# Nanobody mutations against a Clostridium sigma-70 factor

The target is a sigma-70 family RNA polymerase sigma factor from Clostridium.

Target sequence: MSSRIKDKKIENIVSMYYADMQNAEAYESKVRYYNENKHRMKRDFTKEIQDIKEIVSEIRFKNKHLEEIINSLAPEEKKYVELKYKCKFSVTQIEDKMYIKDRSYYRIRKKILNHLDSALYLN

Starting nanobody, numbered sequentially along the chain: QVQLVESGGGLVQAGDSLRLSCAASGRAFSYYNLGWFRQAPGKERERVASITGEGGSTDYADSVKGRFTISRDNAKRTLYLQMNTLKPEDTAVYYCAASVTAFSEYWGQGTQVTVSS

Structure prediction before any mutation:
Amino acid sequence: MSSRIKDKKIENIVSMYYADMQNAEAYESKVRYYNENKHRMKRDFTKEIQDIKEIVSEIRFKNKHLEEIINSLAPEEKKYVELKYKCKFSVTQIEDKMYIKDRSYYRIRKKILNHLDSALYLN
Amino acid sequence: QVQLVESGGGLVQAGDSLRLSCAASGRAFSYYNLGWFRQAPGKERERVASITGEGGSTDYADSVKGRFTISRDNAKRTLYLQMNTLKPEDTAVYYCAASVTAFSEYWGQGTQVTVSS
């Protein structure tokens, strides 16, 4: 398998992770909203809250291993991964935020992708 | 957790239409992202269409845009794929898939669609 195909698979895995975590957080916020507003709205949200909590538990369980890998990254690696895949900043925006010179960006990207590849496949 | 059963496949002629259904069981159906995938013999399984659980946002593979329509009925716990202007290239086993994550995890058994020229 080519290095470019493997790199793309790793990028997709990390991007999907952040999408899942954002969805879990949004659902958790909705549960908090229901709990804080049920009296004012004069509604019983027990079934909705239970369903949402089960969905959040499933999302977090399925992503637990990848979460551990992401959380174990060195601080600057974690910053790059978040800027690129969570925030979806452009190359130029990432270079500015991380103080990366133009000629170094793709070398730094490749180093981080190799680290993630090693962490994903060692298990 | 969810169980999925596809139906509506069959043998049709090029240019015909066909509607696939996927009956789902399990609680919280409305929260699941759903999709149709297909696999022709000797080829990799490919995504055909997807629909999100909230909002109902849809996405399509380029090869089916304008011809296929994905929809869901949460009250009936059913996912649909309307396939219009069928081509021989659409011949495949079609799978229903569901997940609460970005990765599809639950799969049906599949239904065969065969489009003759």
């Amino acid at each position: 398998m080519s290095s470019r195909i493997k790199d793309k698979k790793i990028e997709n895995i990390v991007s999907m992770y952040y999408a899942d975590m954002q969805n879990a957080e949004a659902y958790e916020s909705k549960v908090r909203y229901y709990n804080e507003n049920k009296h004012r709205m004069k509604r019983d949200f027990t079934k909705e809250i239970q369903d949402i909590k089960e969905i959040v538990s499933e999302i977090r369980f399925k992503n637990k291993h990848l979460e551990e890998i992401i959380n174990s990254l060195a601080p600057e690696e974690k910053k790059y991964v978040e800027l690129k895949y969570k925030c979806k900043f452009s190359v130029t925006q990432i270079e500015d935020k991380m103080y990366i010179k133009d000629r170094s960006y793709y070398r730094i990207r490749k180093k981080i992708l190799n680290h993630l590849d090693s962490a994903l496949y060692l298990n | 957790q969810v169980q999925l059963v596809e139906s509506g496949g069959g043998l049709v002629q090029a240019g015909d239409s066909l509607r696939l259904s996927c009956a789902a069981s399990g609680r919280a159906f409305s929260y699941y992202n759903l999709g149709w995938f297909r696999q022709a013999p000797g080829k990799e399984r490919e995504r055909v269409a997807s629909i999100t659980g909230e909002g109902g946002s849809t996405d399509y593979a380029d090869s089916v845009k304008g011809r296929f329509t994905i929809s869901r009925d949460n009250a009936k716990r059913t996912l649909y794929l309307q396939m219009n202007t069928l081509k021989p290239e659409d011949t495949a086993v079609y799978y229903c898939a569901a997940s609460v994550t970005a990765f599809s995890e639950y799969w049906g058994q599949g239904t065969q669609v065969t489009v003759s020229s």

All structures and binding outcomes here were computed, and none was measured.

## Y31N/S104F/E105D

This mutant ranked lower than the starting nanobody, the initial baseline. It removed an aromatic ring from CDR1, added one to CDR3 and shortened an acidic side chain. Neither sequence could be placed reliably on the target, so contacts could not explain the difference.

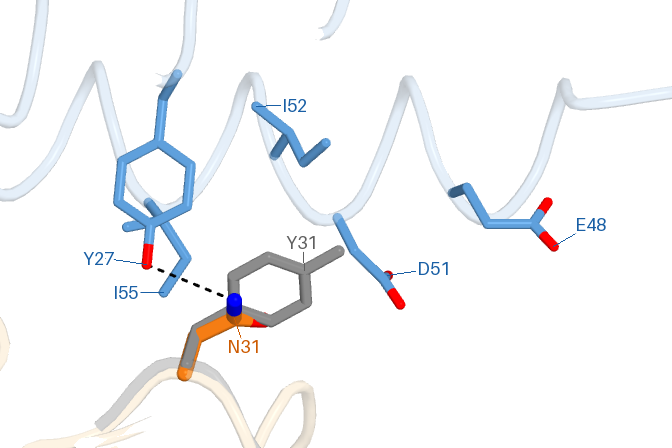
Y31N near target Y27, D51, I52 and I55, with the old side chain gray, the new one orange and target residues blue. Dashes in these pictures mark polar contacts in a single prediction; only those that persist from model to model count as bonds in the text.

## A28G

A28G came out behind in the prediction. Glycine removed a methyl group from CDR1 and allowed more backbone freedom, but the binding mode remained unresolved and the cause unclear.

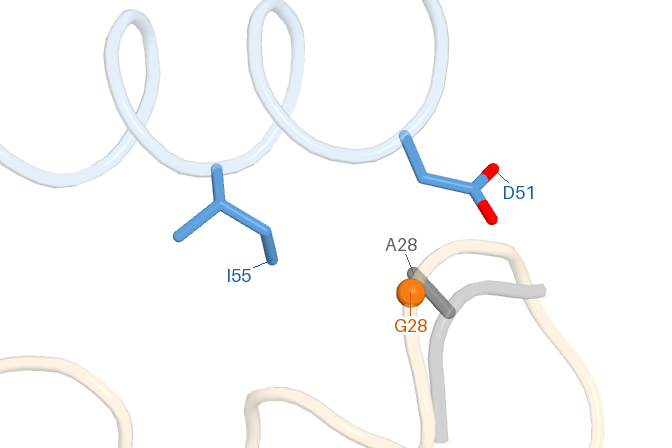
A28G beside target D51 and I55.

## F103G/S104H

The double mutant was a better predicted binder and became the baseline. The nanobody now had a defined position on the target, although neither new CDR3 residue made a consistent contact. The benefit may have come through loop shape, and could not be assigned to either mutation.

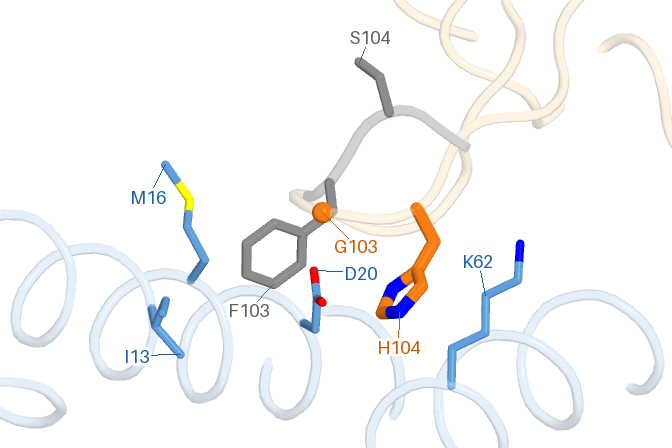
F103G/S104H with target I13, M16, D20 and K62.

## Y31R/T101H

Y31R/T101H was predicted to weaken binding. In the baseline, CDR1 residue Y31 lay against target Y27, D51, I52 and I55, while T101 in CDR3 rested on target D20 and K62. The mutant had no dependable placement. Arginine may have suited the largely hydrophobic patch less well than an aromatic ring, but the histidine could also have been responsible.

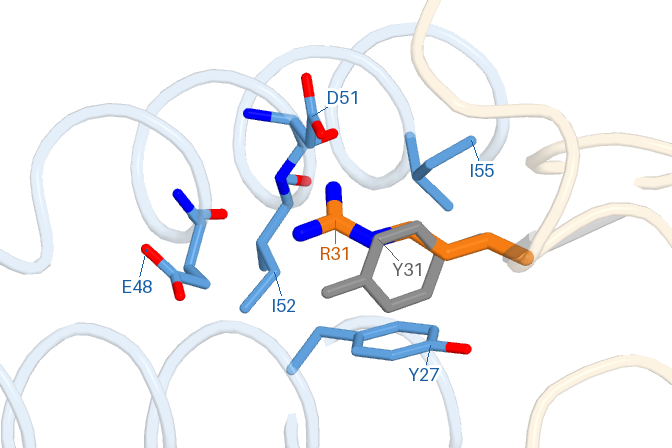
Y31R laid onto the baseline pose, near target Y27, D51, I52 and I55.

## Y31K/T101V/Y106V

This triple mutant ranked far lower. Lysine replaced the ring at binder position 31, and valine removed the hydroxyl at 101. In CDR3, Y106 had leaned against target E58 and hydrogen-bonded to it, a bond that a valine side chain cannot make. The docking became uncertain, and the share of each mutation was unknown.

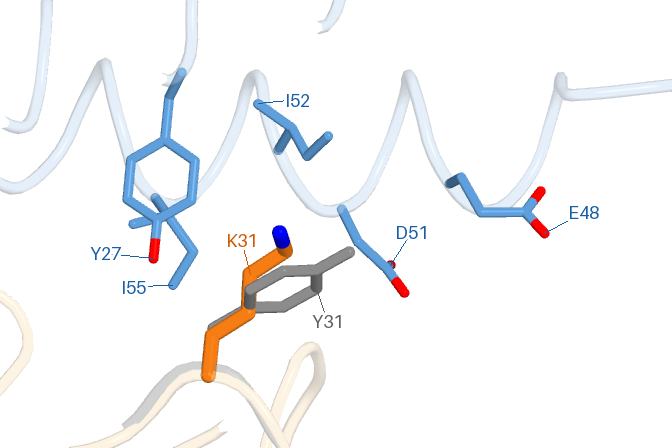
Y31K superimposed on the baseline pose, with target Y27, D51, I52 and I55.

## T101H/H104D

The pair was a poorer predicted binder. Histidine put a bulky ring where T101 had met target D20 and K62, and aspartate added negative charge at a binder position without a persistent contact. Crowding or repulsion from the acidic target surface was plausible, but no reliable complex emerged to show either.

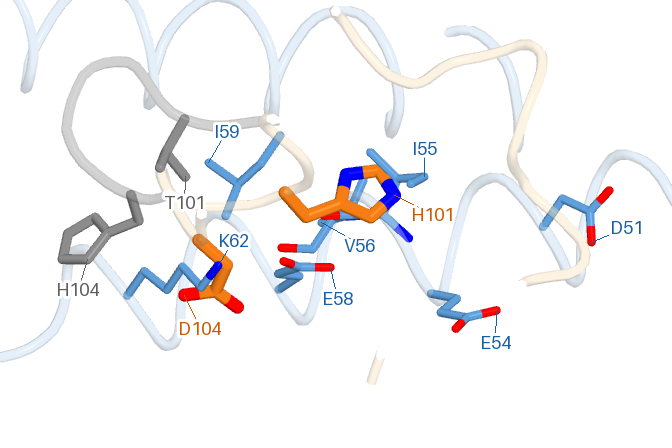
T101H/H104D overlaid on the baseline pose, near target I55, E58, I59 and K62.

## T101S

T101S came out behind in the prediction. Serine kept the hydroxyl and lost only a methyl group beside target D20 and K62, yet the binding mode was no longer well defined. In this version of CDR3, threonine may have helped hold the loop in shape.

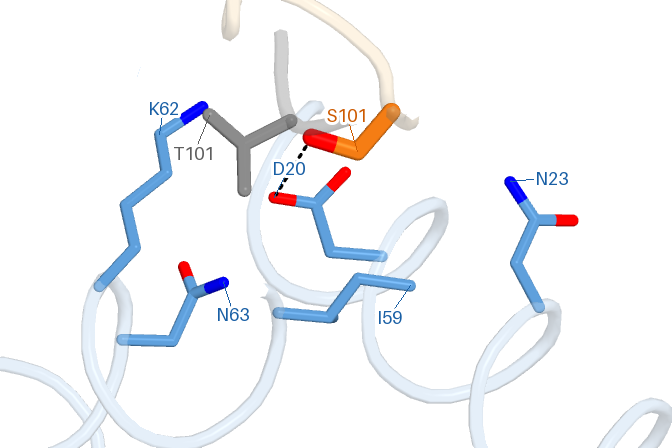
T101S among target D20, N23, I59, K62 and N63.

## A28W

A28W was predicted to weaken binding greatly. The small CDR1 alanine had sat against target D51 and I55, and with tryptophan the nanobody found no settled position. The indole was probably too large for this close approach to the helix. Since glycine had also ranked lower in the starting design, alanine seemed a good size.

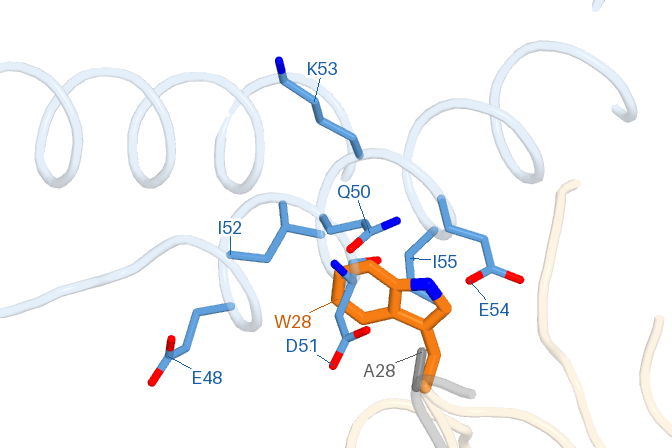
A28W laid onto the baseline pose, beside target D51, E54 and I55.

## E54W

This mutant ranked lower. The binder's E54, in CDR2, had formed a salt bridge with target K30. Tryptophan could not supply that negative charge, which likely explained why the complex became poorly defined.

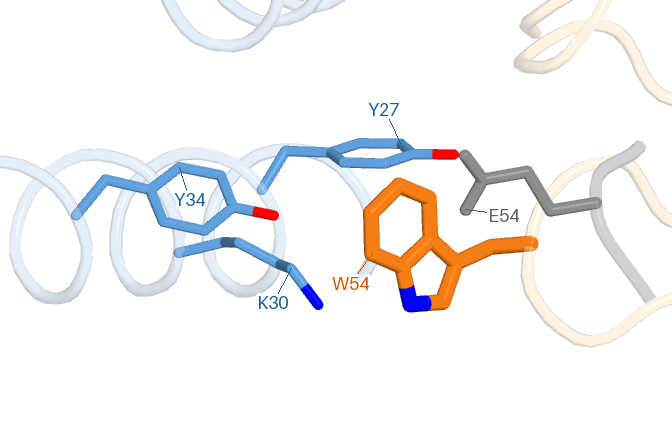
Binder mutation E54W with target Y27, K30 and Y34.

## A28W/T101H/H104D

The combination was a poorer predicted binder. It placed large rings at both the binder's A28 contact with target D51 and I55 and its T101 contact with target D20 and K62, and gave no trustworthy placement. Contacts did not explain why the drop was smaller than for A28W alone.

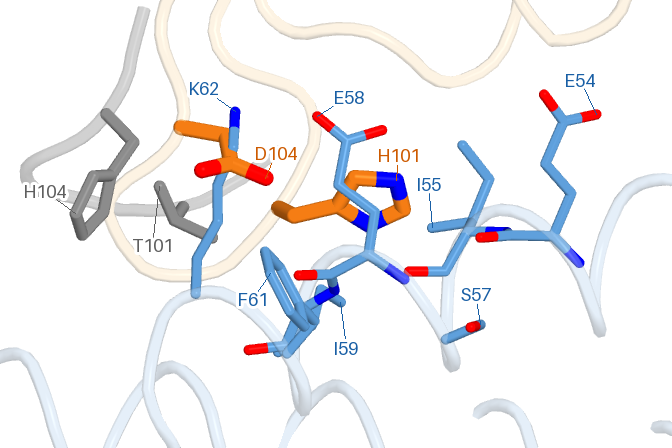
T101H/H104D superimposed on the baseline pose, with target I55, E58, I59 and K62.

## Y31M/Y32H/V100I

This mutant came out far behind in the prediction. All its mutations touched the surface around target I55. Besides the Y31 ring, it gave up Y32 in CDR1, which had covered target I55 and hydrogen-bonded to E58. It also enlarged V100 in CDR3, which had fitted against target I55, E58 and I59. The docking became unreliable, suggesting that shape mattered here as well as hydrophobicity, though no single mutation was isolated.

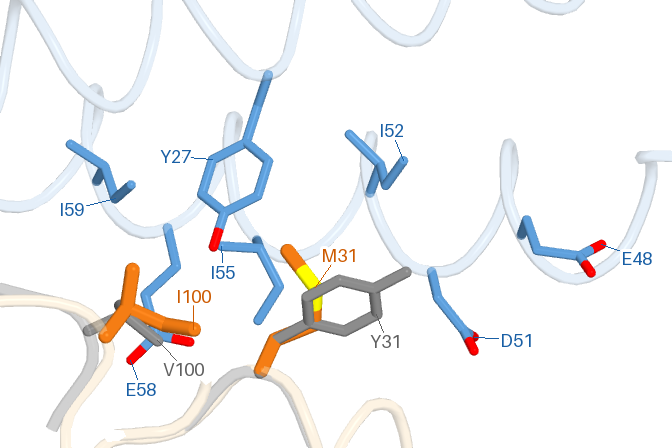
Y31M/V100I overlaid on the baseline pose, near target Y27, I52, I55, E58 and I59.

## S30R/T101S/A102N

S30R/T101S/A102N was predicted to strengthen binding greatly and became the baseline. In CDR3, S101 hydrogen-bonded to target D20 and N23 and lay against D20 and I59. A102 had touched target M16 and made a backbone hydrogen bond to D20. Asparagine kept both, adding a side-chain hydrogen bond to target D20 and a backbone one to K62. The binder's Q1 also gained a backbone hydrogen bond to target E58, while CDR1 position 30 remained without a stable contact.

Small hydrogen-bond donors suited the carboxylate of target D20. Because T101S alone had ranked lower, the gain apparently depended on one or both of the accompanying mutations.

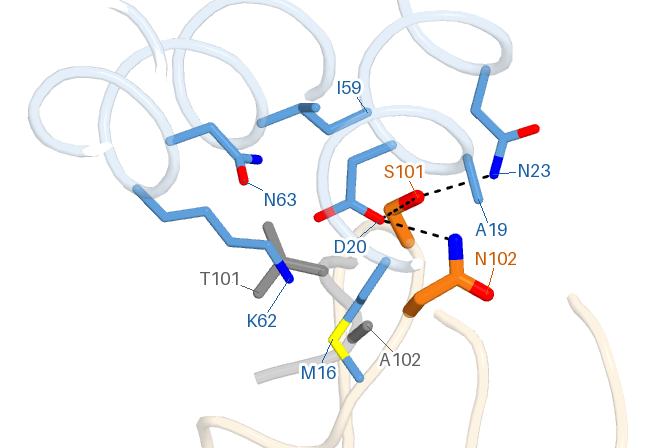
T101S/A102N with target M16, D20, N23, I59 and K62.

## S99D/V100P/G103L

The triple mutant ranked far lower. In the baseline CDR3, S99 had only grazed target K62, G103 had brushed M16, and V100 had sat against I55, E58 and I59. The mutant could not be placed with confidence. Proline may have distorted the loop, or aspartate may have been repelled by target E58, so the result said little about leucine at 103.

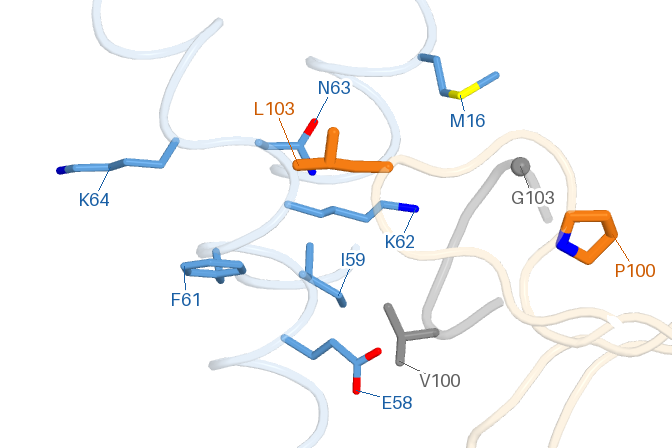
V100P/G103L laid onto the baseline pose, near target M16, E58, I59 and K62.

## G103F

G103F came out ahead in the prediction and was carried forward as the baseline. Where glycine had only skimmed target M16, the ring nestled against I13, M16, Y17, N63 and L66. Filling this mostly hydrophobic patch probably drove the gain.

Nearby binder residues adjusted. N102 gained a hydrogen bond to the backbone of target M16 and close contact with D20. S101 met target K62 but lost N23 and I59, and Q1 lost its bond to target E58. The mutation restored the starting phenylalanine, whose value evidently depended on the surrounding sequence.

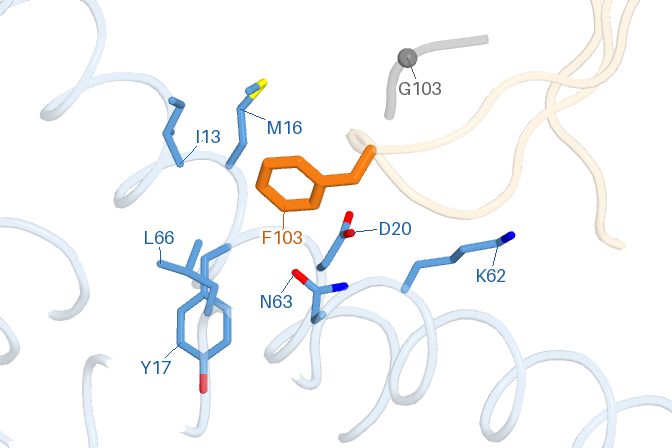
G103F with the old binder laid onto the new pose, among target I13, M16, Y17, N63 and L66.

## Y32L

Y32L was a much poorer predicted binder. This CDR1 tyrosine had offered a ring to target I55 and a hydrogen bond to E58. Leucine kept the hydrophobic character without the flat ring or hydroxyl, and the binding mode became uncertain. The site appeared to need tyrosine's combination of reach and polarity.

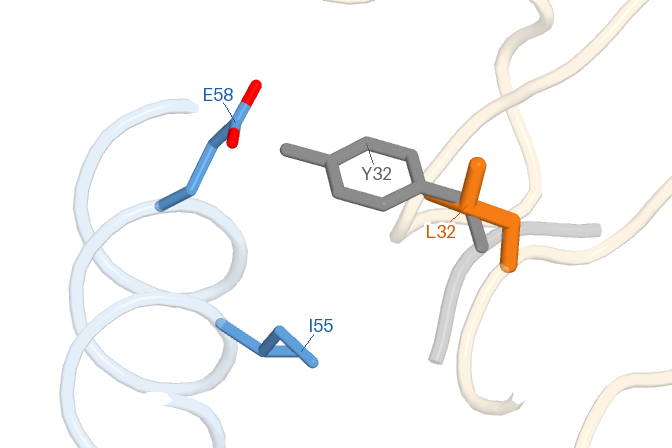
Y32L beside target I55 and E58.

## N102A

N102A was predicted to weaken binding sharply. Alanine still touched target M16 and kept the backbone hydrogen bond to D20. However, it lost the side-chain bonds to target D20 and the M16 backbone, along with the packing against D20. The binder's R27 also lost contact with target E54. This single mutation pointed to the asparagine amide as an important anchor.

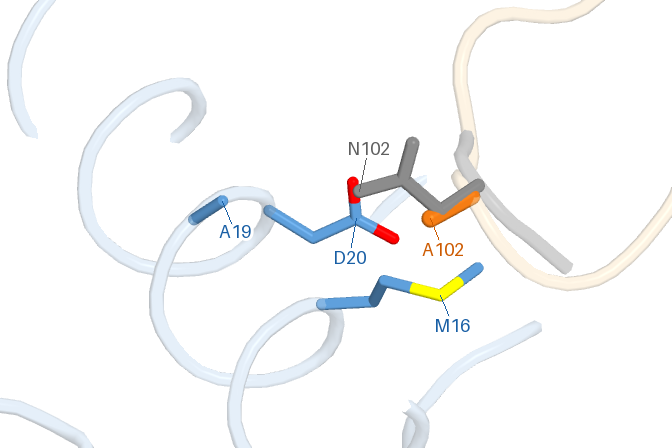
N102A with target M16, A19 and D20.

## R27I/N102M

This mutant ranked far lower. In CDR1, R27 had formed a salt bridge with target D51, hydrogen-bonded to Q50 and lain along Q50 and E54. Isoleucine retained only a glancing contact with target E54. M102 preserved the packing against target M16 and D20 and the backbone bond to D20, but lost the amide's hydrogen bonds. Nonpolar bulk apparently could not replace these polar interactions, although the two mutations' effects were not separated.

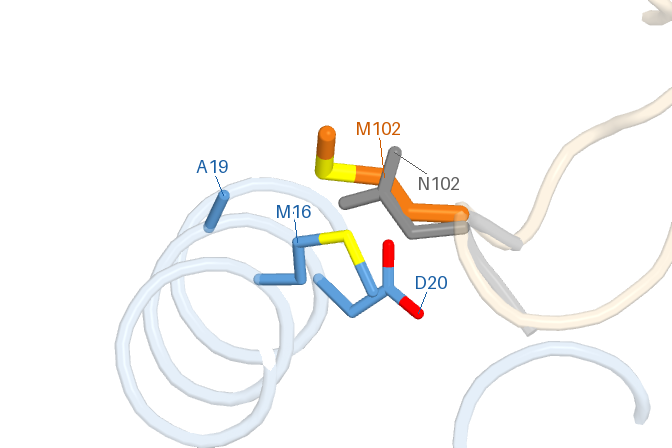
N102M near target M16, A19 and D20.

## The final design and what the target favors

The best design was the baseline reached with G103F. It differed from the start by S30R/T101S/A102N/S104H, ranked far higher and had a confidently predicted interface.

Final sequence: QVQLVESGGGLVQAGDSLRLSCAASGRAFRYYNLGWFRQAPGKERERVASITGEGGSTDYADSVKGRFTISRDNAKRTLYLQMNTLKPEDTAVYYCAASVSNFHEYWGQGTQVTVSS

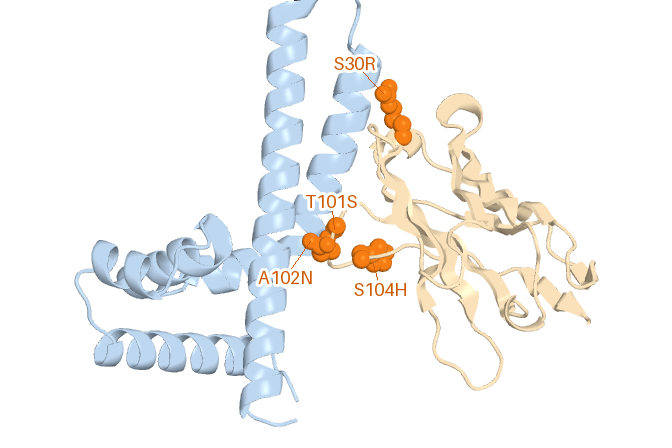
The final complex, with the target pale blue, the binder pale orange and side chains that differ from the start as orange spheres.

The predictions favored a CDR3 with an amide at 102 to hydrogen-bond to target D20 and the M16 backbone, followed by an aromatic ring at 103 for the patch around target I13, M16, Y17 and L66. Alongside N102, a small hydroxyl side chain at 101 also reached target D20. The binder's H104 rested on target K62, though its individual value, like that of R30, was not established.

Around target I55, the favored binder residues were a small A28, aromatic Y31 and Y32, and a compact V100, with Y32 and Y106 hydrogen-bonding to target E58. Complementary charges flanked this region: binder R27 paired with target D51, and binder E54 with target K30.

The predictions argued against tryptophan at binder positions 28 and 54, leucine at 32 and nonpolar residues at 102. Mutants that replaced Y31, or put histidine at 101, also ranked lower, though always with other mutations present. Positions 101 and 103 were best judged together with their neighbors, since the same residue fared differently as the surrounding sequence changed.